# A nanobody against acylphosphatase

The starting design is a 113-residue nanobody that sits across the beta strands of acylphosphatase, using all three CDR loops and part of its framework. Every structure and binding effect described here is a computational prediction, not a measurement.

Target sequence: MKRRVHVLVYGRVQGVFFRDFTRRQAHRFGVKGWVRNLMDGSVEIMAEGDEENLKLFLDEVRKGPPLAVVEKLDVEWMDFKGEFLDFRITF

Starting nanobody: DVQLQASGGGSVQAGGSLRLSCVASQNISSFPKMGWYRQVPGSQRERVALIISDKLYYAGSVEGRFTISRDNAKNSIYLQMNNLKPEDSAVYYCRAVKGGRYWGQGTQVTVSS

Folding the sequences together gives this model.
């Protein structure tokens, strides 16, 4: 079943290659969408894909890359729209 | 800490309209996410409509009938509910996300057939 998820990632998550890590995990699990830094120090993700693959992708986001400290995720499951063709780092 | 005050609920006949309002205790212009949820007794709260940045998202069951909007000058979001159906009867909650999740108190909407 295809789904969409919006994620806010809190912690020491900027300046630690989090966005590159996220894009690599998205490609690994066939997830499409985007990731960006927010001015409050958090990372924001919008992602679409198969529900089981999105769950695996989120498990990796919760771990984060080696230099990150992920303290909390805000995860919102949403309806699939088929909006994305790739996974991109955006601004 | 964000405080949210929801209002505008009430009873209407099917086909009627209601407008819900939600006022925040602080400037909402930078909030990454705000929206409306609803809950019937014995069920989980379900998403109705969201504003994420400047984009609007609706549950399929309300798309075309409900409109979410934001007025940054009044620190408020609104839910215009048109062509109401009995299945729209629920307690409606506004929610903001700013570091954490903050919920308003619910406002009851009751739609009679």
């Amino acid at each position: 079943m295809k789904r969409r998820v919006h994620v806010l990632v809190y912690g020491r998550v900027q300046g630690v290659f989090f966005r590159d890590f996220t894009r690599r995990q998205a490609h690994r699990f066939g997830v499409k969408g985007w990731v960006r830094n927010l001015m409050d120090g958090s990372v924001e993700i919008m992602a679409e894909g198969d529900e089981e693959n999105l769950k695996l992708f989120l498990d990796e986001v919760r771990k984060g890359p080696p230099l990150a400290v992920v303290e909390k995720l805000d995860v919102e499951w949403m309806d699939f729209k088929g909006e994305f063709l790739d996974f991109r780092i955006t601004f | 800490d964000v405080q949210l005050q929801a209002s505008g609920g009430g009873s209407v006949q099917a086909g009627g309209s209601l407008r819900l309002s939600c006022v925040a205790s602080q400037n909402i212009s930078s909030f990454p996410k705000m929206g409306w949820y609803r809950q019937v007794p014995g069920s989980q709260r379900e998403r109705v409509a969201l504003i994420i940045s400047d984009k609007l998202y609706y549950a399929g069951s309300v798309e075309g009938r409900f409109t979410i909007s934001r007025d940054n000058a009044k620190n408020s979001i609104y839910l215009q509910m048109n062509n109401l159906k009995p299945e729209d009867s629920a307690v409606y909650y506004c929610r903001a996300v700013k570091g954490g999740r903050y919920w308003g108190q619910g406002t009851q909407v009751t739609v009679s057939s």

Residues are numbered sequentially along each chain, without an antibody numbering scheme.

The target's acidic Asp74 and Glu76 face the binder's basic Lys33, Arg95 and Arg101. Nearby, the binder's Arg47, Ile52 and Tyr57 gather around target Met78, while its Pro32 and Val97 rest against target Leu8. Each candidate is made from the best design so far, called the parent, and is compared with it.

## CDR2 over the strands

The first candidate changes binder Leu50 to His and Ile52 to Ser. Together these mutations are predicted to make a far looser binder than the parent. In the parent, Leu50 lies against target Glu76, and Ile52 against target His6 and Met78. The candidate cannot be placed reliably on the target, so its contacts are unknown. Trading hydrophobic side chains for more polar ones plausibly undoes this packing, though neither mutation can be blamed alone.

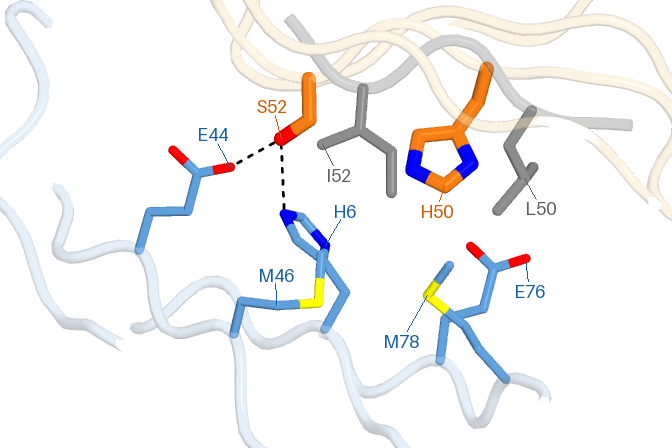
Leu50 to His and Ile52 to Ser, with old side chains in gray, new ones in orange, and target His6, Glu76 and Met78 among the residues in blue. Throughout, dashed lines are the polar contacts of just the one model drawn; a bond that most other predictions lack is treated as absent in the text.

When it comes to Leu50 to Tyr on its own, predicted binding gets much worse. Leucine fits against target Glu76, whereas tyrosine leaves the model without a dependable binding position. A reasonable inference is that a large, rigid ring does not suit this space.

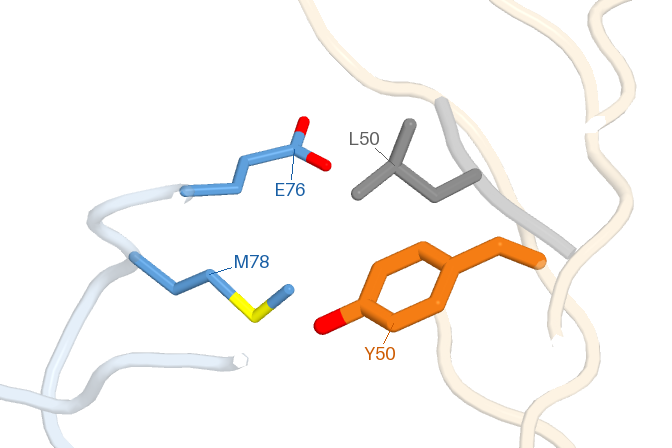
Leu50 to Tyr beside target Glu76 and Met78.

## Around target Glu76 and Met78

The Arg95 to Thr candidate, mutated in CDR3, is predicted to bind more strongly and becomes the parent. Arg95 forms a salt bridge with target Glu76, while threonine makes no lasting contact. Binder Arg101 takes up a bridge to Glu76 instead, losing its hydrogen bond to the backbone of target Val75. The starting design may crowd more positive charge around this acid than is useful, so a salt bridge can be dispensable when a neighbour can take over.

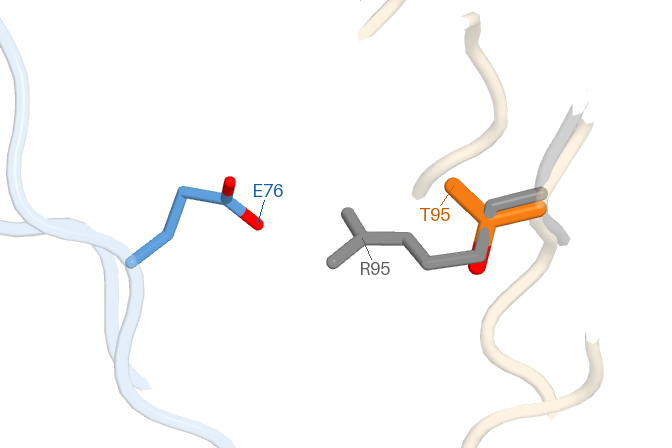
Arg95 to Thr near target Glu76.

Changing Tyr57 to Leu in CDR2 and Gly100 to Ser in CDR3 gives a candidate expected to bind much less tightly than the parent. Tyr57 leans on target Met78, and Gly100 only grazes target Tyr10 and Lys72. No trustworthy complex emerges with both changed. The cost could come from losing the ring, the flexibility of glycine, or both.

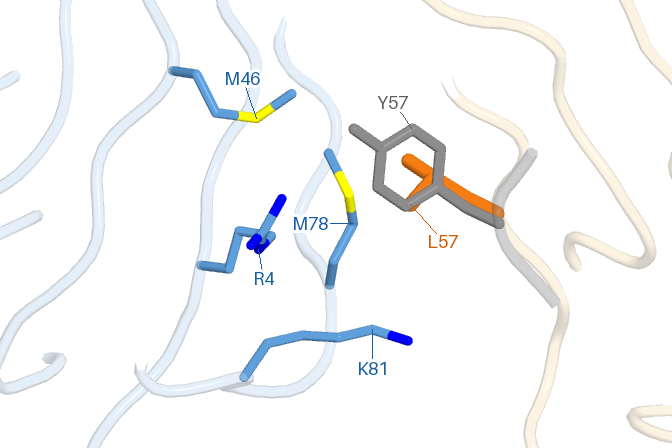
Tyr57 to Leu with target Arg4, Met46, Met78 and Lys81.

For Arg101 to Ile in CDR3, computed affinity falls far below the parent's. Arg101 bridges target Asp74 and Glu76, which isoleucine cannot do, and the candidate's placement is uncertain. With Arg95 already gone, the mutation probably leaves the acidic patch short of positive partners.

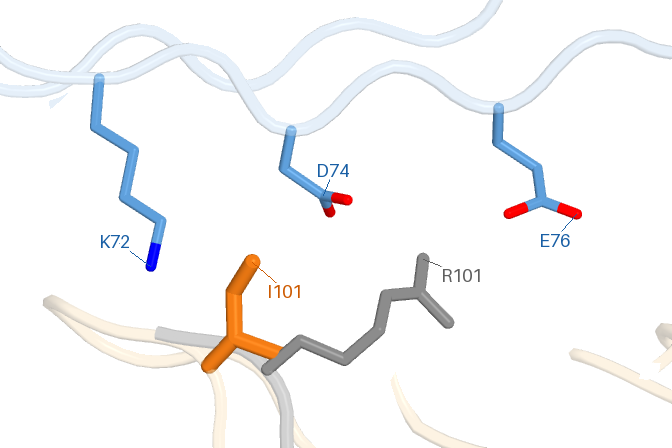
Arg101 to Ile with target Lys72, Asp74 and Glu76.

Tyr57 to Trp is predicted to make the nanobody a much looser binder. Tyrosine rests on target Met78, but with tryptophan the model settles on no clear arrangement. Being aromatic is apparently not enough: the larger ring may not fit, or the tyrosine hydroxyl may matter.

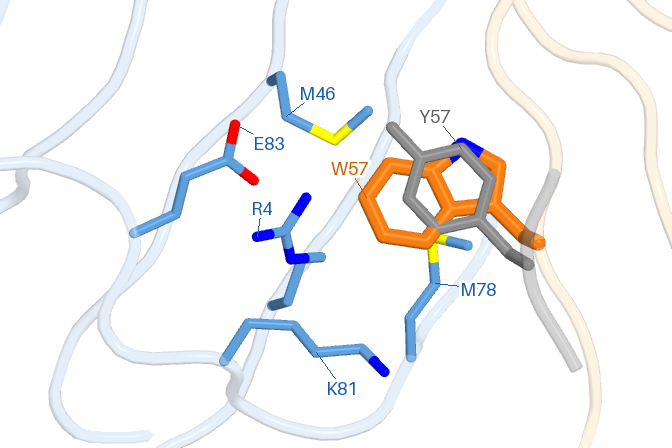
Tyr57 to Trp among target Arg4, Met46, Met78, Lys81 and Glu83.

## CDR1 and its surroundings

With Lys33 to Arg, modelled binding gets better, and the mutation is carried forward. Arginine keeps what lysine does, touching and hydrogen bonding to target His6 and forming salt bridges with target Asp74 and Glu76. It also packs against Glu76, and binder Leu50 now reaches target Met78. The broad, flat guanidinium group probably covers this surface more fully while supplying the same charge.

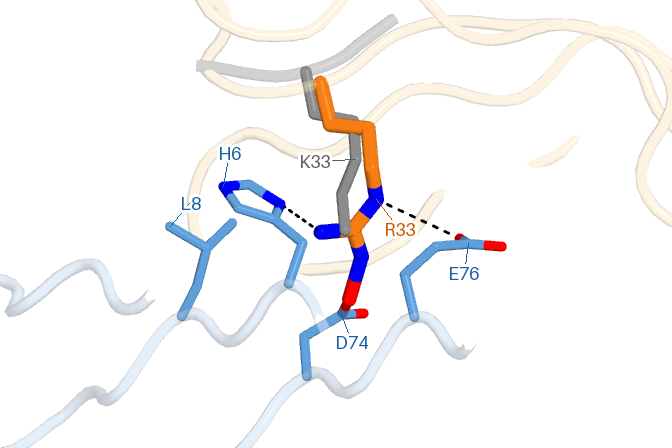
Lys33 to Arg with target His6, Leu8, Asp74 and Glu76.

The Ser29 to Asn candidate is predicted to bind about as strongly as the parent, which is retained. Neither side chain holds a contact with the target, consistent with a polar swap outside the interface mattering little.

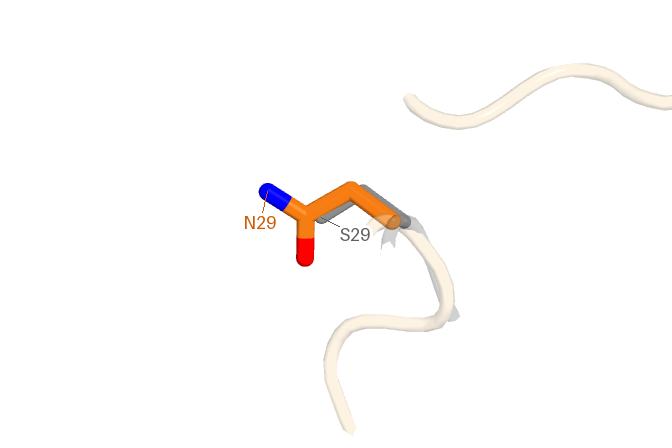
Ser29 to Asn, with no target residue near enough to draw.

Arg33 to Asp, combined with Ser53 to Asp in CDR2, gives a candidate expected to bind far less tightly. In the parent, Arg33 engages target His6, Asp74 and Glu76, and Ser53 hydrogen bonds to target Arg36. The candidate has no reliable bound structure. Repulsion between Asp33 and the target's acids is a likely cause, although its effect is not separated from that of Asp53.

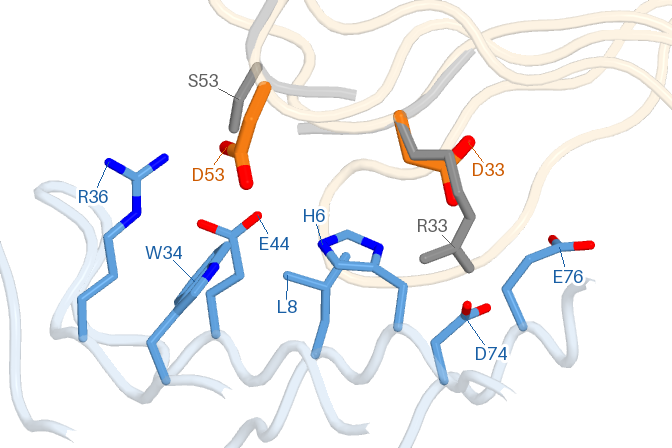
Arg33 to Asp and Ser53 to Asp, laid onto the parent's pose, near target His6, Arg36, Glu44, Asp74 and Glu76.

## CDR2 near target Arg36 and His6

For Ser53 to Gly together with Leu56 to Ser, predicted affinity rises, and this candidate becomes the parent. Glycine gives up the hydrogen bond to target Arg36, and position 56 has no persistent target contact before or after. The contacts therefore do not explain the gain. Glycine may ease the turn of the loop, or serine may suit an exposed site, but neither mutation is tested alone.

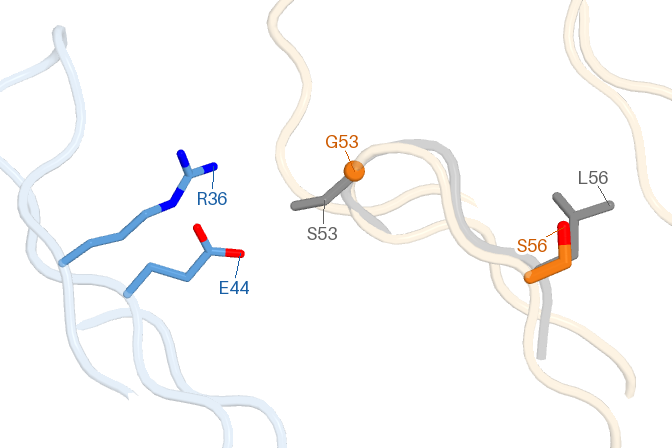
Ser53 to Gly and Leu56 to Ser with target Arg36 and Glu44.

Ile52 to Leu makes, by prediction, a far looser binder. In this parent Ile52 nestles against target His6, Met46 and Met78; leucine keeps His6 and Met78 but misses Met46. Binder Arg33 gains a hydrogen bond to the His6 backbone, while Arg101 loses its bond to the target's Val75 backbone, which the parent has by now regained. Since the two side chains are isomers, the result suggests that shape matters here beyond hydrophobicity.

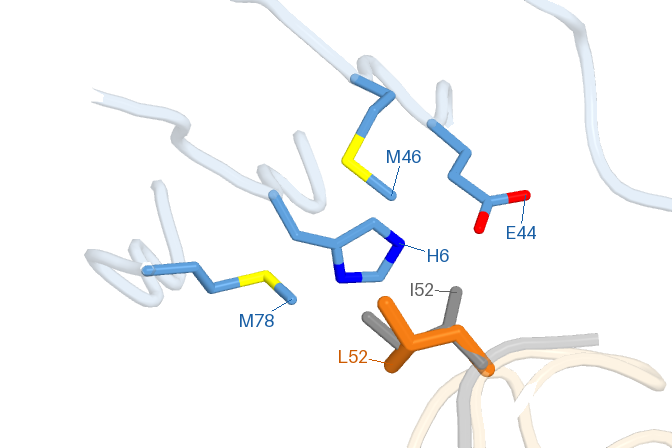
Ile52 to Leu with target His6, Glu44, Met46 and Met78.

## The patches at target Leu8 and Met78

Turning to Pro32 to Lys in CDR1 with Gly99 to Pro in CDR3, computed binding gets worse. Lys32 preserves proline's contacts with target Leu8 and Leu38 and adds a salt bridge to target Asp40. Pro99 settles against target Tyr10, which glycine only brushes. Elsewhere, however, binder Arg33 stops packing against His6, Val97 leaves Leu8, and Arg101 loses its bond to the Val75 backbone. Removing one proline and adding another may reshape the loops, buying contacts at the edge at the expense of central ones.

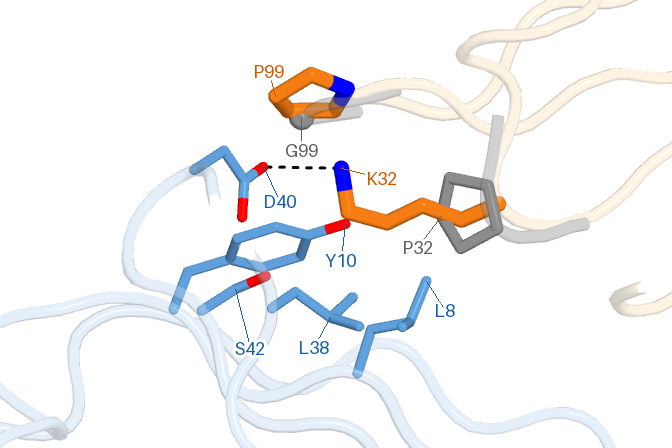
Pro32 to Lys and Gly99 to Pro near target Leu8, Tyr10, Leu38 and Asp40.

The Ile52 to Pro candidate is predicted to bind much less strongly. Proline still meets target His6 and Met46 but no longer Met78. Binder Arg47 and Arg101 lose their hydrogen bonds to the target backbone at Trp77 and Val75, respectively. New contacts, from binder Arg33 to the His6 backbone and from Tyr57 to target Arg4, evidently do not compensate. Leucine and proline each miss a different methionine, suggesting that isoleucine's value lies in spanning both.

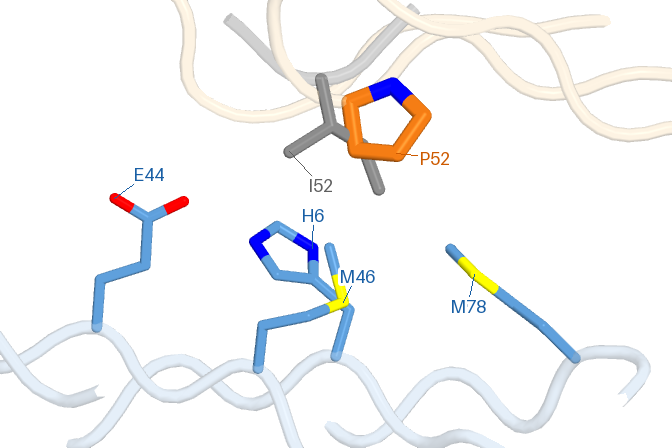
Ile52 to Pro with target His6, Glu44, Met46 and Met78.

The Val97 to Arg candidate, mutated in CDR3, is expected to bind far less tightly than the parent. Valine simply touches target Leu8. Arginine keeps that contact, hydrogen bonds to target Tyr10 and forms a salt bridge with target Asp74, lying against both. Yet it also brings positive charge close to target Lys72, and binder Arg101 loses its bond to the Val75 backbone. Repulsion and the cost of partly burying a charge may outweigh the added contacts.

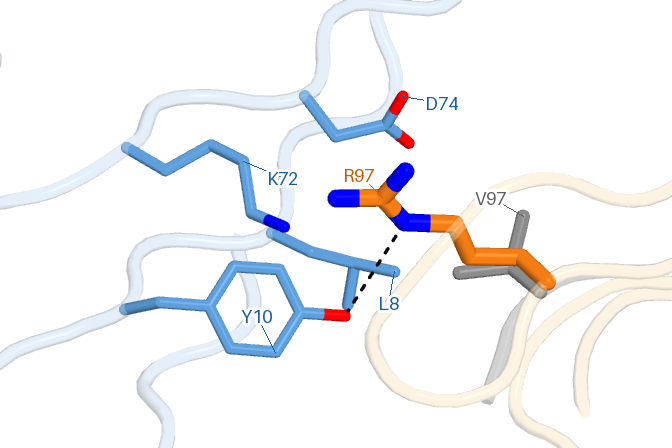
Val97 to Arg with target Leu8, Tyr10, Lys72 and Asp74.

For Tyr57 to Lys, modelled affinity drops steeply. The ring that covers target Met78 is replaced by a flexible, charged chain, and no convincing bound arrangement is found. Taken with the leucine and tryptophan candidates, this suggests a preference for tyrosine's particular size and shape.

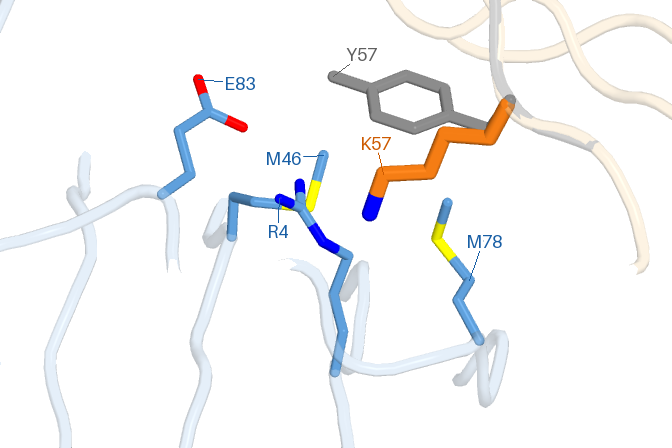
Tyr57 to Lys, laid onto the parent's pose, with target Arg4, Met46, Met78 and Glu83.

Leu50 to Phe is predicted to make a much looser binder than the parent. Leucine contacts target Glu76 and Met78, whereas phenylalanine keeps only Glu76, and binder Tyr57 picks up a contact with target Arg4. Phenylalanine is hydrophobic yet fares poorly like tyrosine, so the ring's shape is a likelier problem than polarity.

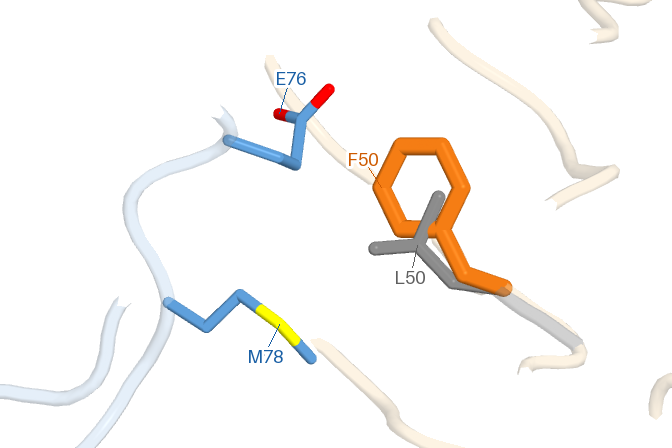
Leu50 to Phe beside target Glu76 and Met78.

## The interface as a whole

The best design carries Lys33 to Arg, Ser53 to Gly, Leu56 to Ser and Arg95 to Thr. It is predicted to bind far better than the starting design, and its interface is modelled with confidence.

Final nanobody: DVQLQASGGGSVQAGGSLRLSCVASQNISSFPRMGWYRQVPGSQRERVALIIGDKSYYAGSVEGRFTISRDNAKNSIYLQMNNLKPEDSAVYYCTAVKGGRYWGQGTQVTVSS

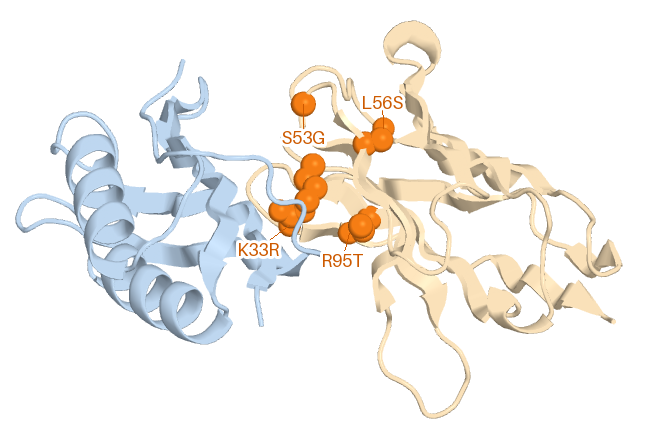
The final complex, with the target in pale blue, the binder in pale orange and the side chains that differ from the start as orange spheres.

The predictions favor arginines at binder positions 33 and 101, both paired with target Asp74 and Glu76, with binder Tyr37 hydrogen bonding to Glu76. Neutral threonine is preferred to another arginine at 95. Further salt bridges join binder Arg47, Lys55 and Glu63 to target Asp79, Glu83 and Lys81, respectively, though no mutation tests their worth.

Around target Met78, the predictions favor closely fitting shapes on the binder: leucine at 50, isoleucine at 52 and tyrosine at 57. Over target Leu8, they favor keeping the compact, nonpolar Val97 and, less certainly, Pro32. Gly53 and Ser56 are favored as a pair despite making no steady contact.

The changes to avoid, by these predictions, are removing the positive charge at 101 and probably at 33, placing a ring at 50, putting arginine at 97 beside target Lys72, and making even conservative swaps at 52 or 57. Added contacts do not appear to pay when they disturb this central fit.